# Designing a nanobody against a rhodanese domain-containing protein

How do you cover a greasy surface without stranding the polar groups around it? That is the problem posed by a largely helical site on a rhodanese domain-containing protein from the PVC group, where tryptophan, leucine and methionine lie among amides and charges of both signs.

Target sequence: MIDPSWEVDVPSVMEMKSVRMIDIRTADEVAFAPLAGEHEHIPMDRLLNEPEAIHPDEVTILVCAAGIRSGMATEWFRKQGVDSVYSLIGGQPVWNQIYTMN

Starting nanobody: QVQLVESGGGLVQAGGSLRLSCAASGSISRFNSMGWYRQAPGKQREVVATSFRSGSTKYADSVKGRFTISRDNDKNTVDLQMNNLKPEDTADYYCRAFILVSEDDLREYWGQGTQVTVSS

This is the structural model for those sequences.
Amino acid sequence: MIDPSWEVDVPSVMEMKSVRMIDIRTADEVAFAPLAGEHEHIPMDRLLNEPEAIHPDEVTILVCAAGIRSGMATEWFRKQGVDSVYSLIGGQPVWNQIYTMN
Amino acid sequence: QVQLVESGGGLVQAGGSLRLSCAASGSISRFNSMGWYRQAPGKQREVVATSFRSGSTKYADSVKGRFTISRDNDKNTVDLQMNNLKPEDTADYYCRAFILVSEDDLREYWGQGTQVTVSS
């Protein structure tokens, strides 16, 4: 169970002036249903092997299909002492729905 | 199934050094991270040092410059060299490891701990 203070909803992310978004889904998932807007793609297994990709000076939002994998990755980073990372509630489908409405 | 066994704890004078070792029952090259955590009586468990598979390391601010984590893939060990020890370093020290088995399965393993006591 992830700490709720490590989760963020889509409206809150859209209000942030400077935020980094990382899509942690597999390449096949990204090809099938691309994440809307400006982002990076770093699959979860690669991210957990290269944790220096997360910079402590910037807020980073992890995005997956439903928020489960991103919650696991966020918890893992927090347990390693990396406090700049958050999980997006609802994942790519909720993000895309709200992003494309505007 | 992974077993982690810590060794090297004991009683030491302030300013002294200790080296903790964590031996794994299997190959550590598959672990996404291995590290050391500590828990003093009545306090929450805190991260001390982490060795990531990439070779990068991360330290708690309270131990930076004094503690060094190192990984030996051939011996399947992760060591914590602790120098210039202070009484506030007194705690049970635990080895911890993570492995991503599948995209939905991130497993966590703990050792049973080793006690470090730093006397003033």

The structures here are computed, so every effect on binding is a prediction rather than a measurement. Residues are numbered sequentially along each chain, not by an antibody scheme. Each step is compared with the working design, the best so far. At first this is the starting nanobody, which has no reliable placement on the target.

1. Q: Which way does binding move with S54P in CDR2 plus L100R and L106N in CDR3?

A: Predicted binding deteriorates. Proline restricts the backbone and two leucines give way to polar side chains, but neither design docks convincingly, so contacts cannot explain the result.

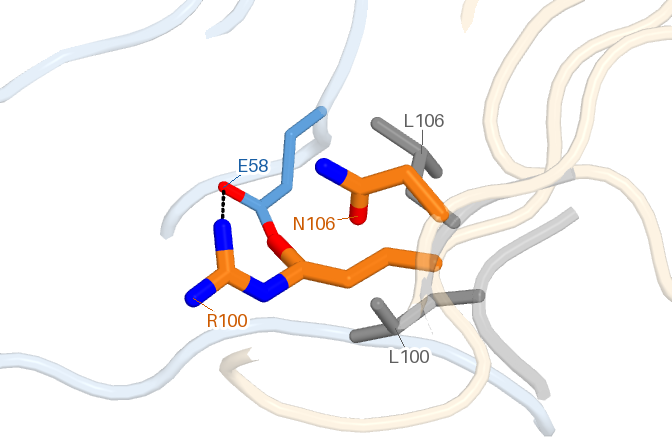
L100R and L106N near target Glu58, with the old binder laid onto the new pose; old side chains are gray, new ones orange and target residues blue. Here and below, any dashes link polar atoms that lie close in one sampled model; the text goes by what most predictions agree on, which may be fewer bonds.

2. Q: Do S33Y in CDR1, K58R in CDR2 and F98Y in CDR3 make the binder less effective?

A: Yes, it is predicted to be less effective. The swaps add a ring, a broader cationic group and a hydroxyl, respectively, yet no dependable interface emerges to interpret.

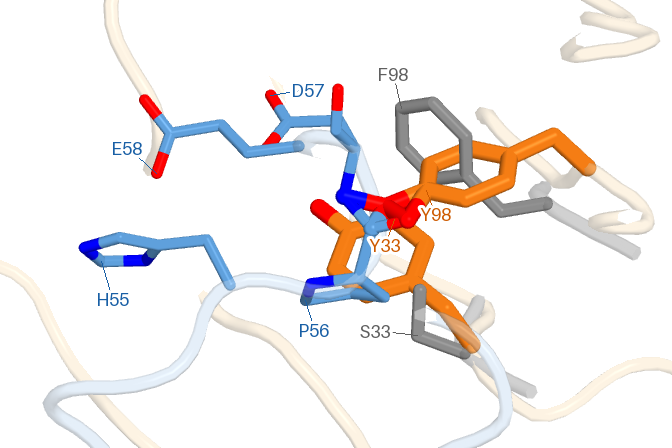
F98Y and S33Y near target His55, Pro56, Asp57 and Glu58, with the old binder laid onto the new pose.

3. Q: Does F98M strengthen the binder's hold?

A: No, modelled binding gets weaker. A flexible thioether replaces a flat ring in CDR3, but the placement remains too uncertain to say why that hurts.

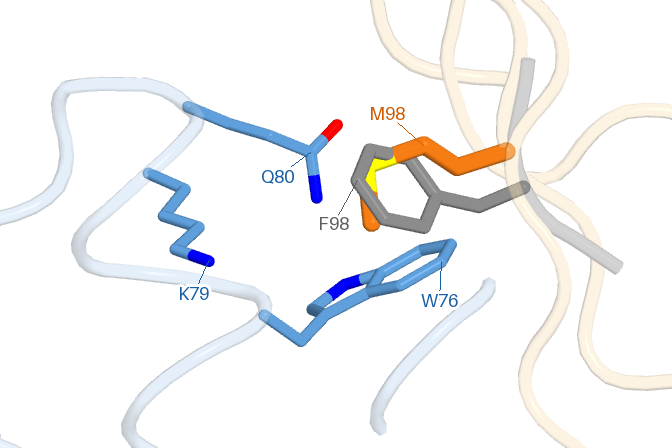
F98M with target Trp76, Lys79 and Gln80.

4. Q: What do the CDR3 swaps E103P and L106Y do to affinity?

A: They reduce predicted affinity. The loop loses an acid and gains a backbone constraint and a ring, with no trustworthy contacts to show which matters.

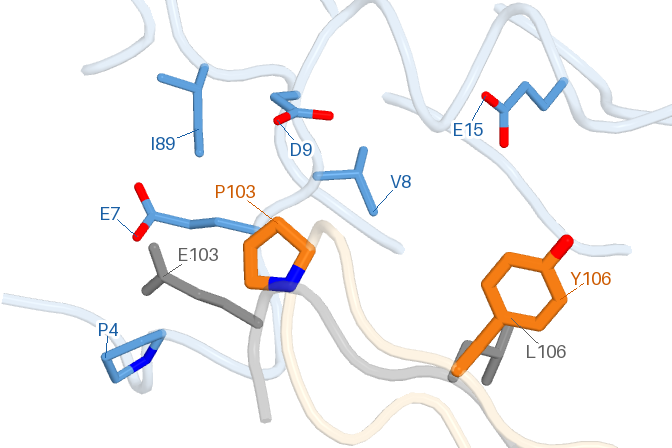
E103P and L106Y near target Pro4, Glu7, Val8, Asp9, Glu15 and Ile89, with the old binder laid onto the new pose.

5. Q: What is the binding outcome of S102D in CDR3?

A: A predicted reduction. Trading a hydroxyl for a carboxylate leaves the docking unresolved and the cause unknown. The starting nanobody remains the working design.

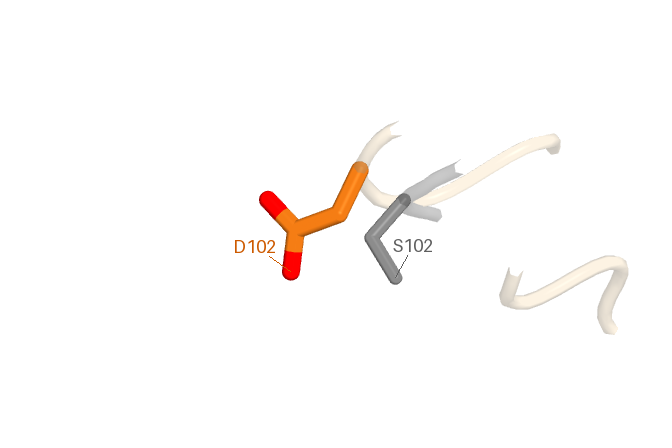
S102D, with no target residue close enough to draw.

6. Q: Is N32Q in CDR1 bad news for binding?

A: No, the prediction is good news, and a credible pose appears. Binder Gln32 rests against target Leu48 and Trp76 and hydrogen-bonds to target Asn49. Its extra methylene may let the amide reach a polar partner while the stem covers hydrophobic surface. N32Q joins the working design.

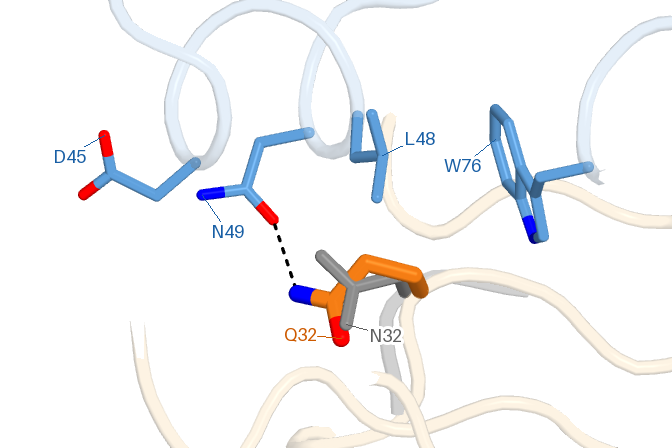
N32Q with target Asp45, Leu48, Asn49 and Trp76.

7. Q: In which direction does F52M in CDR2 shift binding?

A: Predicted binding deteriorates sharply. Binder Phe52 nestles against target Pro51, Trp76 and Gln80, whereas the methionine variant has no settled placement. Greasiness alone seems insufficient, and the broad, rigid ring probably supplies the fit. Phe52 stays.

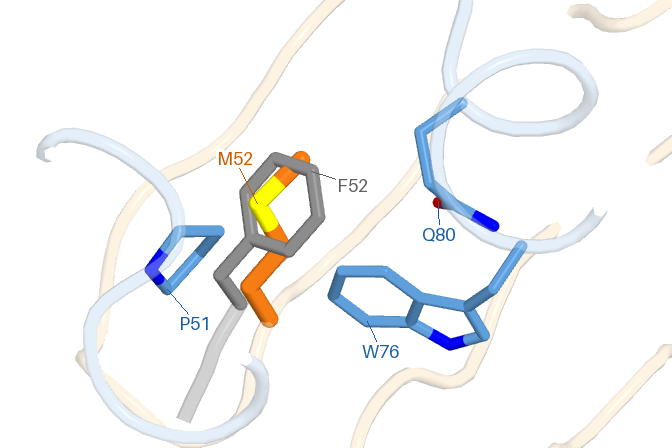
F52M with target Pro51, Trp76 and Gln80.

8. Q: Do F98Q and E108W in CDR3 make the binder less effective?

A: Yes, far less effective in the prediction, and the pose becomes uncertain. Binder Phe98 lies against target Trp76, Lys79 and Gln80, while binder Glu108 forms a salt bridge with that lysine. Losing either the ring or the charge could be responsible, and neither swap is kept.

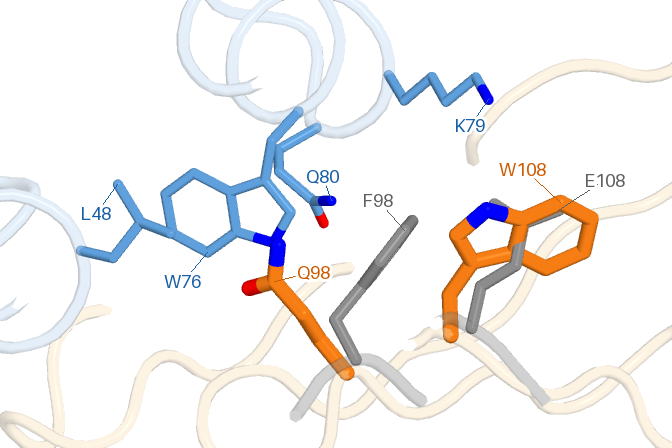
F98Q and E108W laid onto the earlier pose, with target Leu48, Trp76, Lys79 and Gln80.

9. Q: Do S54L in CDR2 and R96D in CDR3 strengthen the hold?

A: No, computed binding gets much weaker, with no reliable docking. Binder Arg96 touches the like-charged target Lys79, so an acid there looks attractive on paper. However, leucine cannot reproduce binder Ser54's hydrogen bond to target Glu52, and aspartate might disturb the base of CDR3. The effects cannot be separated, and both swaps are dropped.

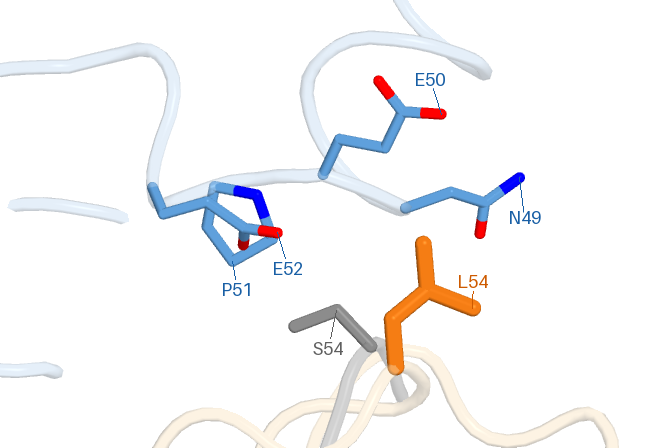
S54L laid onto the earlier pose, with target Asn49, Glu50, Pro51 and Glu52.

10. Q: What does D104Y in CDR3 do to affinity?

A: It raises predicted affinity. Binder Asp104 only grazes target Arg69 and Met72, whereas tyrosine lies against target Ile68 and Arg69 and hydrogen-bonds to the arginine. A ring that reaches the surface apparently offers more than an opposite charge that scarcely does. D104Y is carried forward.

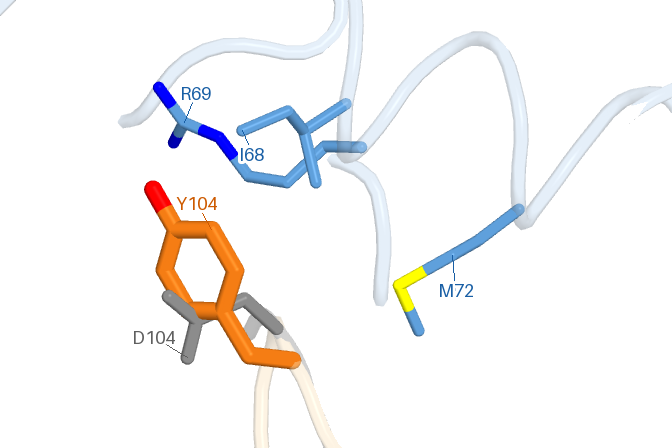
D104Y with target Ile68, Arg69 and Met72.

11. Q: What is the outcome of F98Y on its own?

A: A reduction in modelled binding. The ring keeps target Trp76 and Gln80 but leaves Lys79, and binder Glu108 loses its salt bridge to that lysine. Target Gln80 also switches hydrogen-bond partners, from binder Thr50 to Ser33. The added hydroxyl seems to rearrange its neighbours at a net cost, so the working design is unchanged.

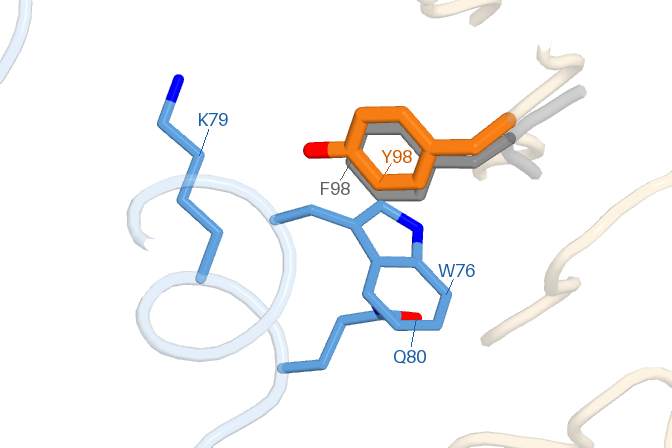
F98Y with target Trp76, Lys79 and Gln80.

12. Q: Are S33N in CDR1 plus T50S and S56N in CDR2 bad news?

A: Yes, very bad news for predicted binding, and the defined pose is lost. Binder Ser33 touches and hydrogen-bonds to target Trp76, and binder Thr50 does likewise with target Gln80. Binder Ser56 merely brushes target Pro51 and Glu52. Even mild swaps may upset closely fitted hydrogen bonds, though none is isolated here. All are discarded.

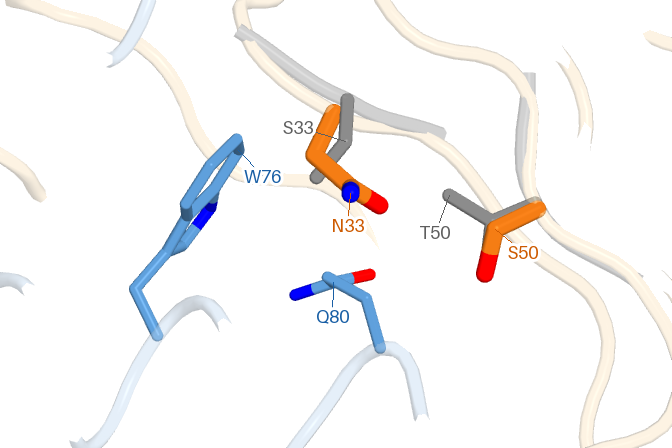
S33N and T50S laid onto the earlier pose, with target Trp76 and Gln80.

13. Q: Which way does binding move with R53I in CDR2 plus R96A and F98Y in CDR3?

A: Predicted binding improves greatly. Binder Ile53 leans on target Asn49, replacing arginine's hydrogen bond. Binder Ala96 makes no lasting contact but removes a positive charge near target Lys79. Binder Tyr98 lies against target Trp76 and Lys79, and framework Tyr37 gains a hydrogen bond to target Gln80. Since F98Y alone is unfavorable, context matters: the smaller residue at 96 may ease repulsion and make room for tyrosine. No single swap can take the credit, and all three are kept.

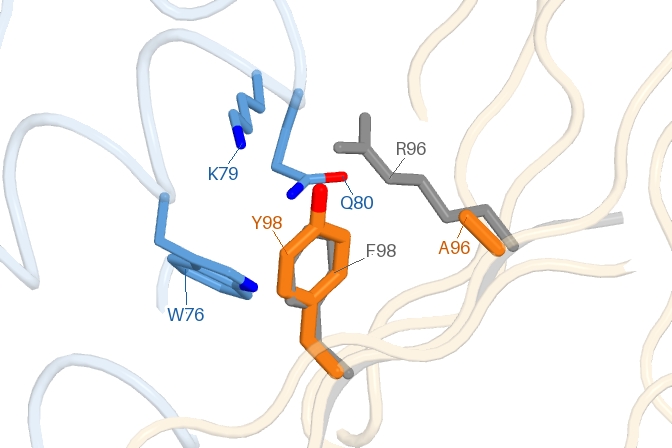
F98Y and R96A with target Trp76, Lys79 and Gln80.

14. Q: Do S33A, T50V and E108A, one in each CDR, make the binder less effective?

A: Yes, it is expected to be far less effective, and its placement becomes unclear. The swaps strip away the hydroxyls that bond to target Trp76 and Gln80 and the acid that pairs with target Lys79. These polar links probably matter as a group, so the working design retains them.

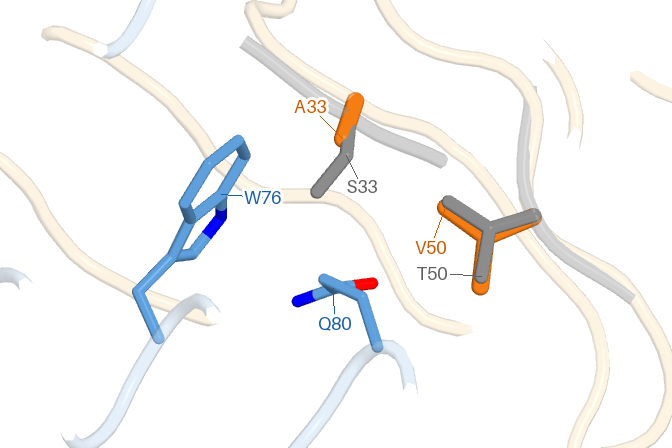
S33A and T50V laid onto the earlier pose, with target Trp76 and Gln80.

15. Q: Do I99L and E103D in CDR3 strengthen the hold?

A: Yes, they strengthen modelled binding. Binder residue 99 has no persistent target contact in either form. Binder Glu103 forms a salt bridge with target Arg69 but sits near the like-charged target Glu29. The shorter Asp103 gives up the bridge, avoids that acid and rests against target Met44 and Arg69. Reduced repulsion may outweigh the lost bridge, or Leu99 may help shape the loop. Both swaps are carried forward.

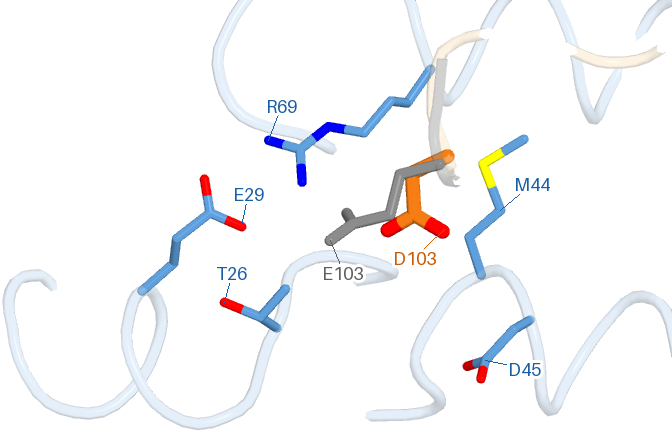
E103D with target Thr26, Glu29, Met44, Asp45 and Arg69.

16. Q: What do S54T in CDR2 and L100F in CDR3 do to affinity?

A: They reduce computed affinity. Binder Thr54 touches target Asn49 but loses serine's hydrogen bond to target Glu52. Binder Leu100 covers target Asp45 and Leu48, while phenylalanine reaches target Met44, Leu48, Met72 and Trp76. Binder Gln32 and Ser33 gain hydrogen bonds to the target's Leu48 backbone and Gln80, respectively. Meanwhile, binder Ile53 leaves target Asn49, and binder Leu106 moves from target Leu48 to Glu75. The new contacts apparently fail to repay those displaced, and neither swap is kept.

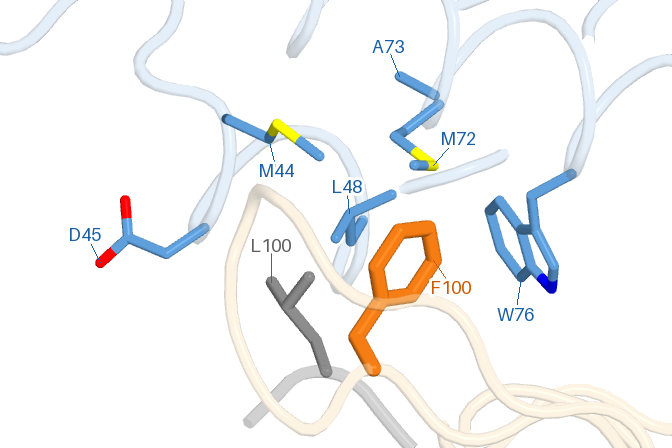
L100F with target Met44, Asp45, Leu48, Met72, Ala73 and Trp76.

17. Q: What is the binding outcome of D105Y in CDR3?

A: A large predicted reduction. Both side chains only skim target Met72, so the contacts do not explain it. The aspartate might support the loop's shape, and it stays.

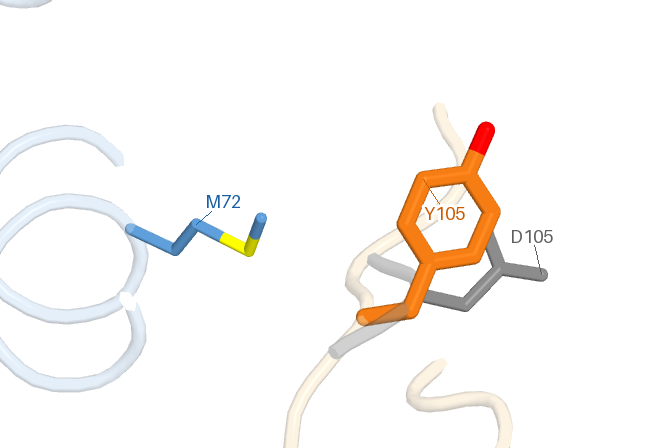
D105Y with target Met72.

The best design overall is the working design from step 15, carrying N32Q, R53I, R96A, F98Y, I99L, E103D and D104Y. It is predicted to bind far better than the start, through a confidently modelled interface.

Final sequence: QVQLVESGGGLVQAGGSLRLSCAASGSISRFQSMGWYRQAPGKQREVVATSFISGSTKYADSVKGRFTISRDNDKNTVDLQMNNLKPEDTADYYCAAYLLVSDYDLREYWGQGTQVTVSS

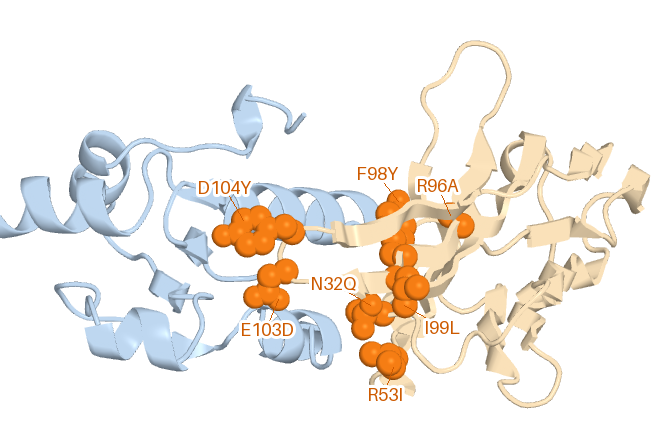
The final complex, with the target pale blue, the binder pale orange and side chains that differ from the start as orange spheres.

The predictions favor a binder that surrounds target Trp76, Lys79 and Gln80 with rings and well-placed polar groups. On the binder, that means aromatics at 52 and 98, hydroxyls from Ser33, Tyr37 and Thr50, and Glu108 opposite the lysine. Tyr98 is favored only in the company of Ile53 and Ala96. Around this core, they favor binder Gln32 reaching target Asn49, binder Ser54 bonding to target Glu52, binder leucines 100 and 106 over target Leu48, and binder Asp103 and Tyr104 beside target Arg69.

They disfavor methionine at binder position 52, tyrosine at 105, and resizing or stripping the core's polar groups together. More tentatively, because the evidence comes from combined swaps, they suggest avoiding extra bulk at binder positions 54 and 100, and like charges near target Lys79 and Glu29.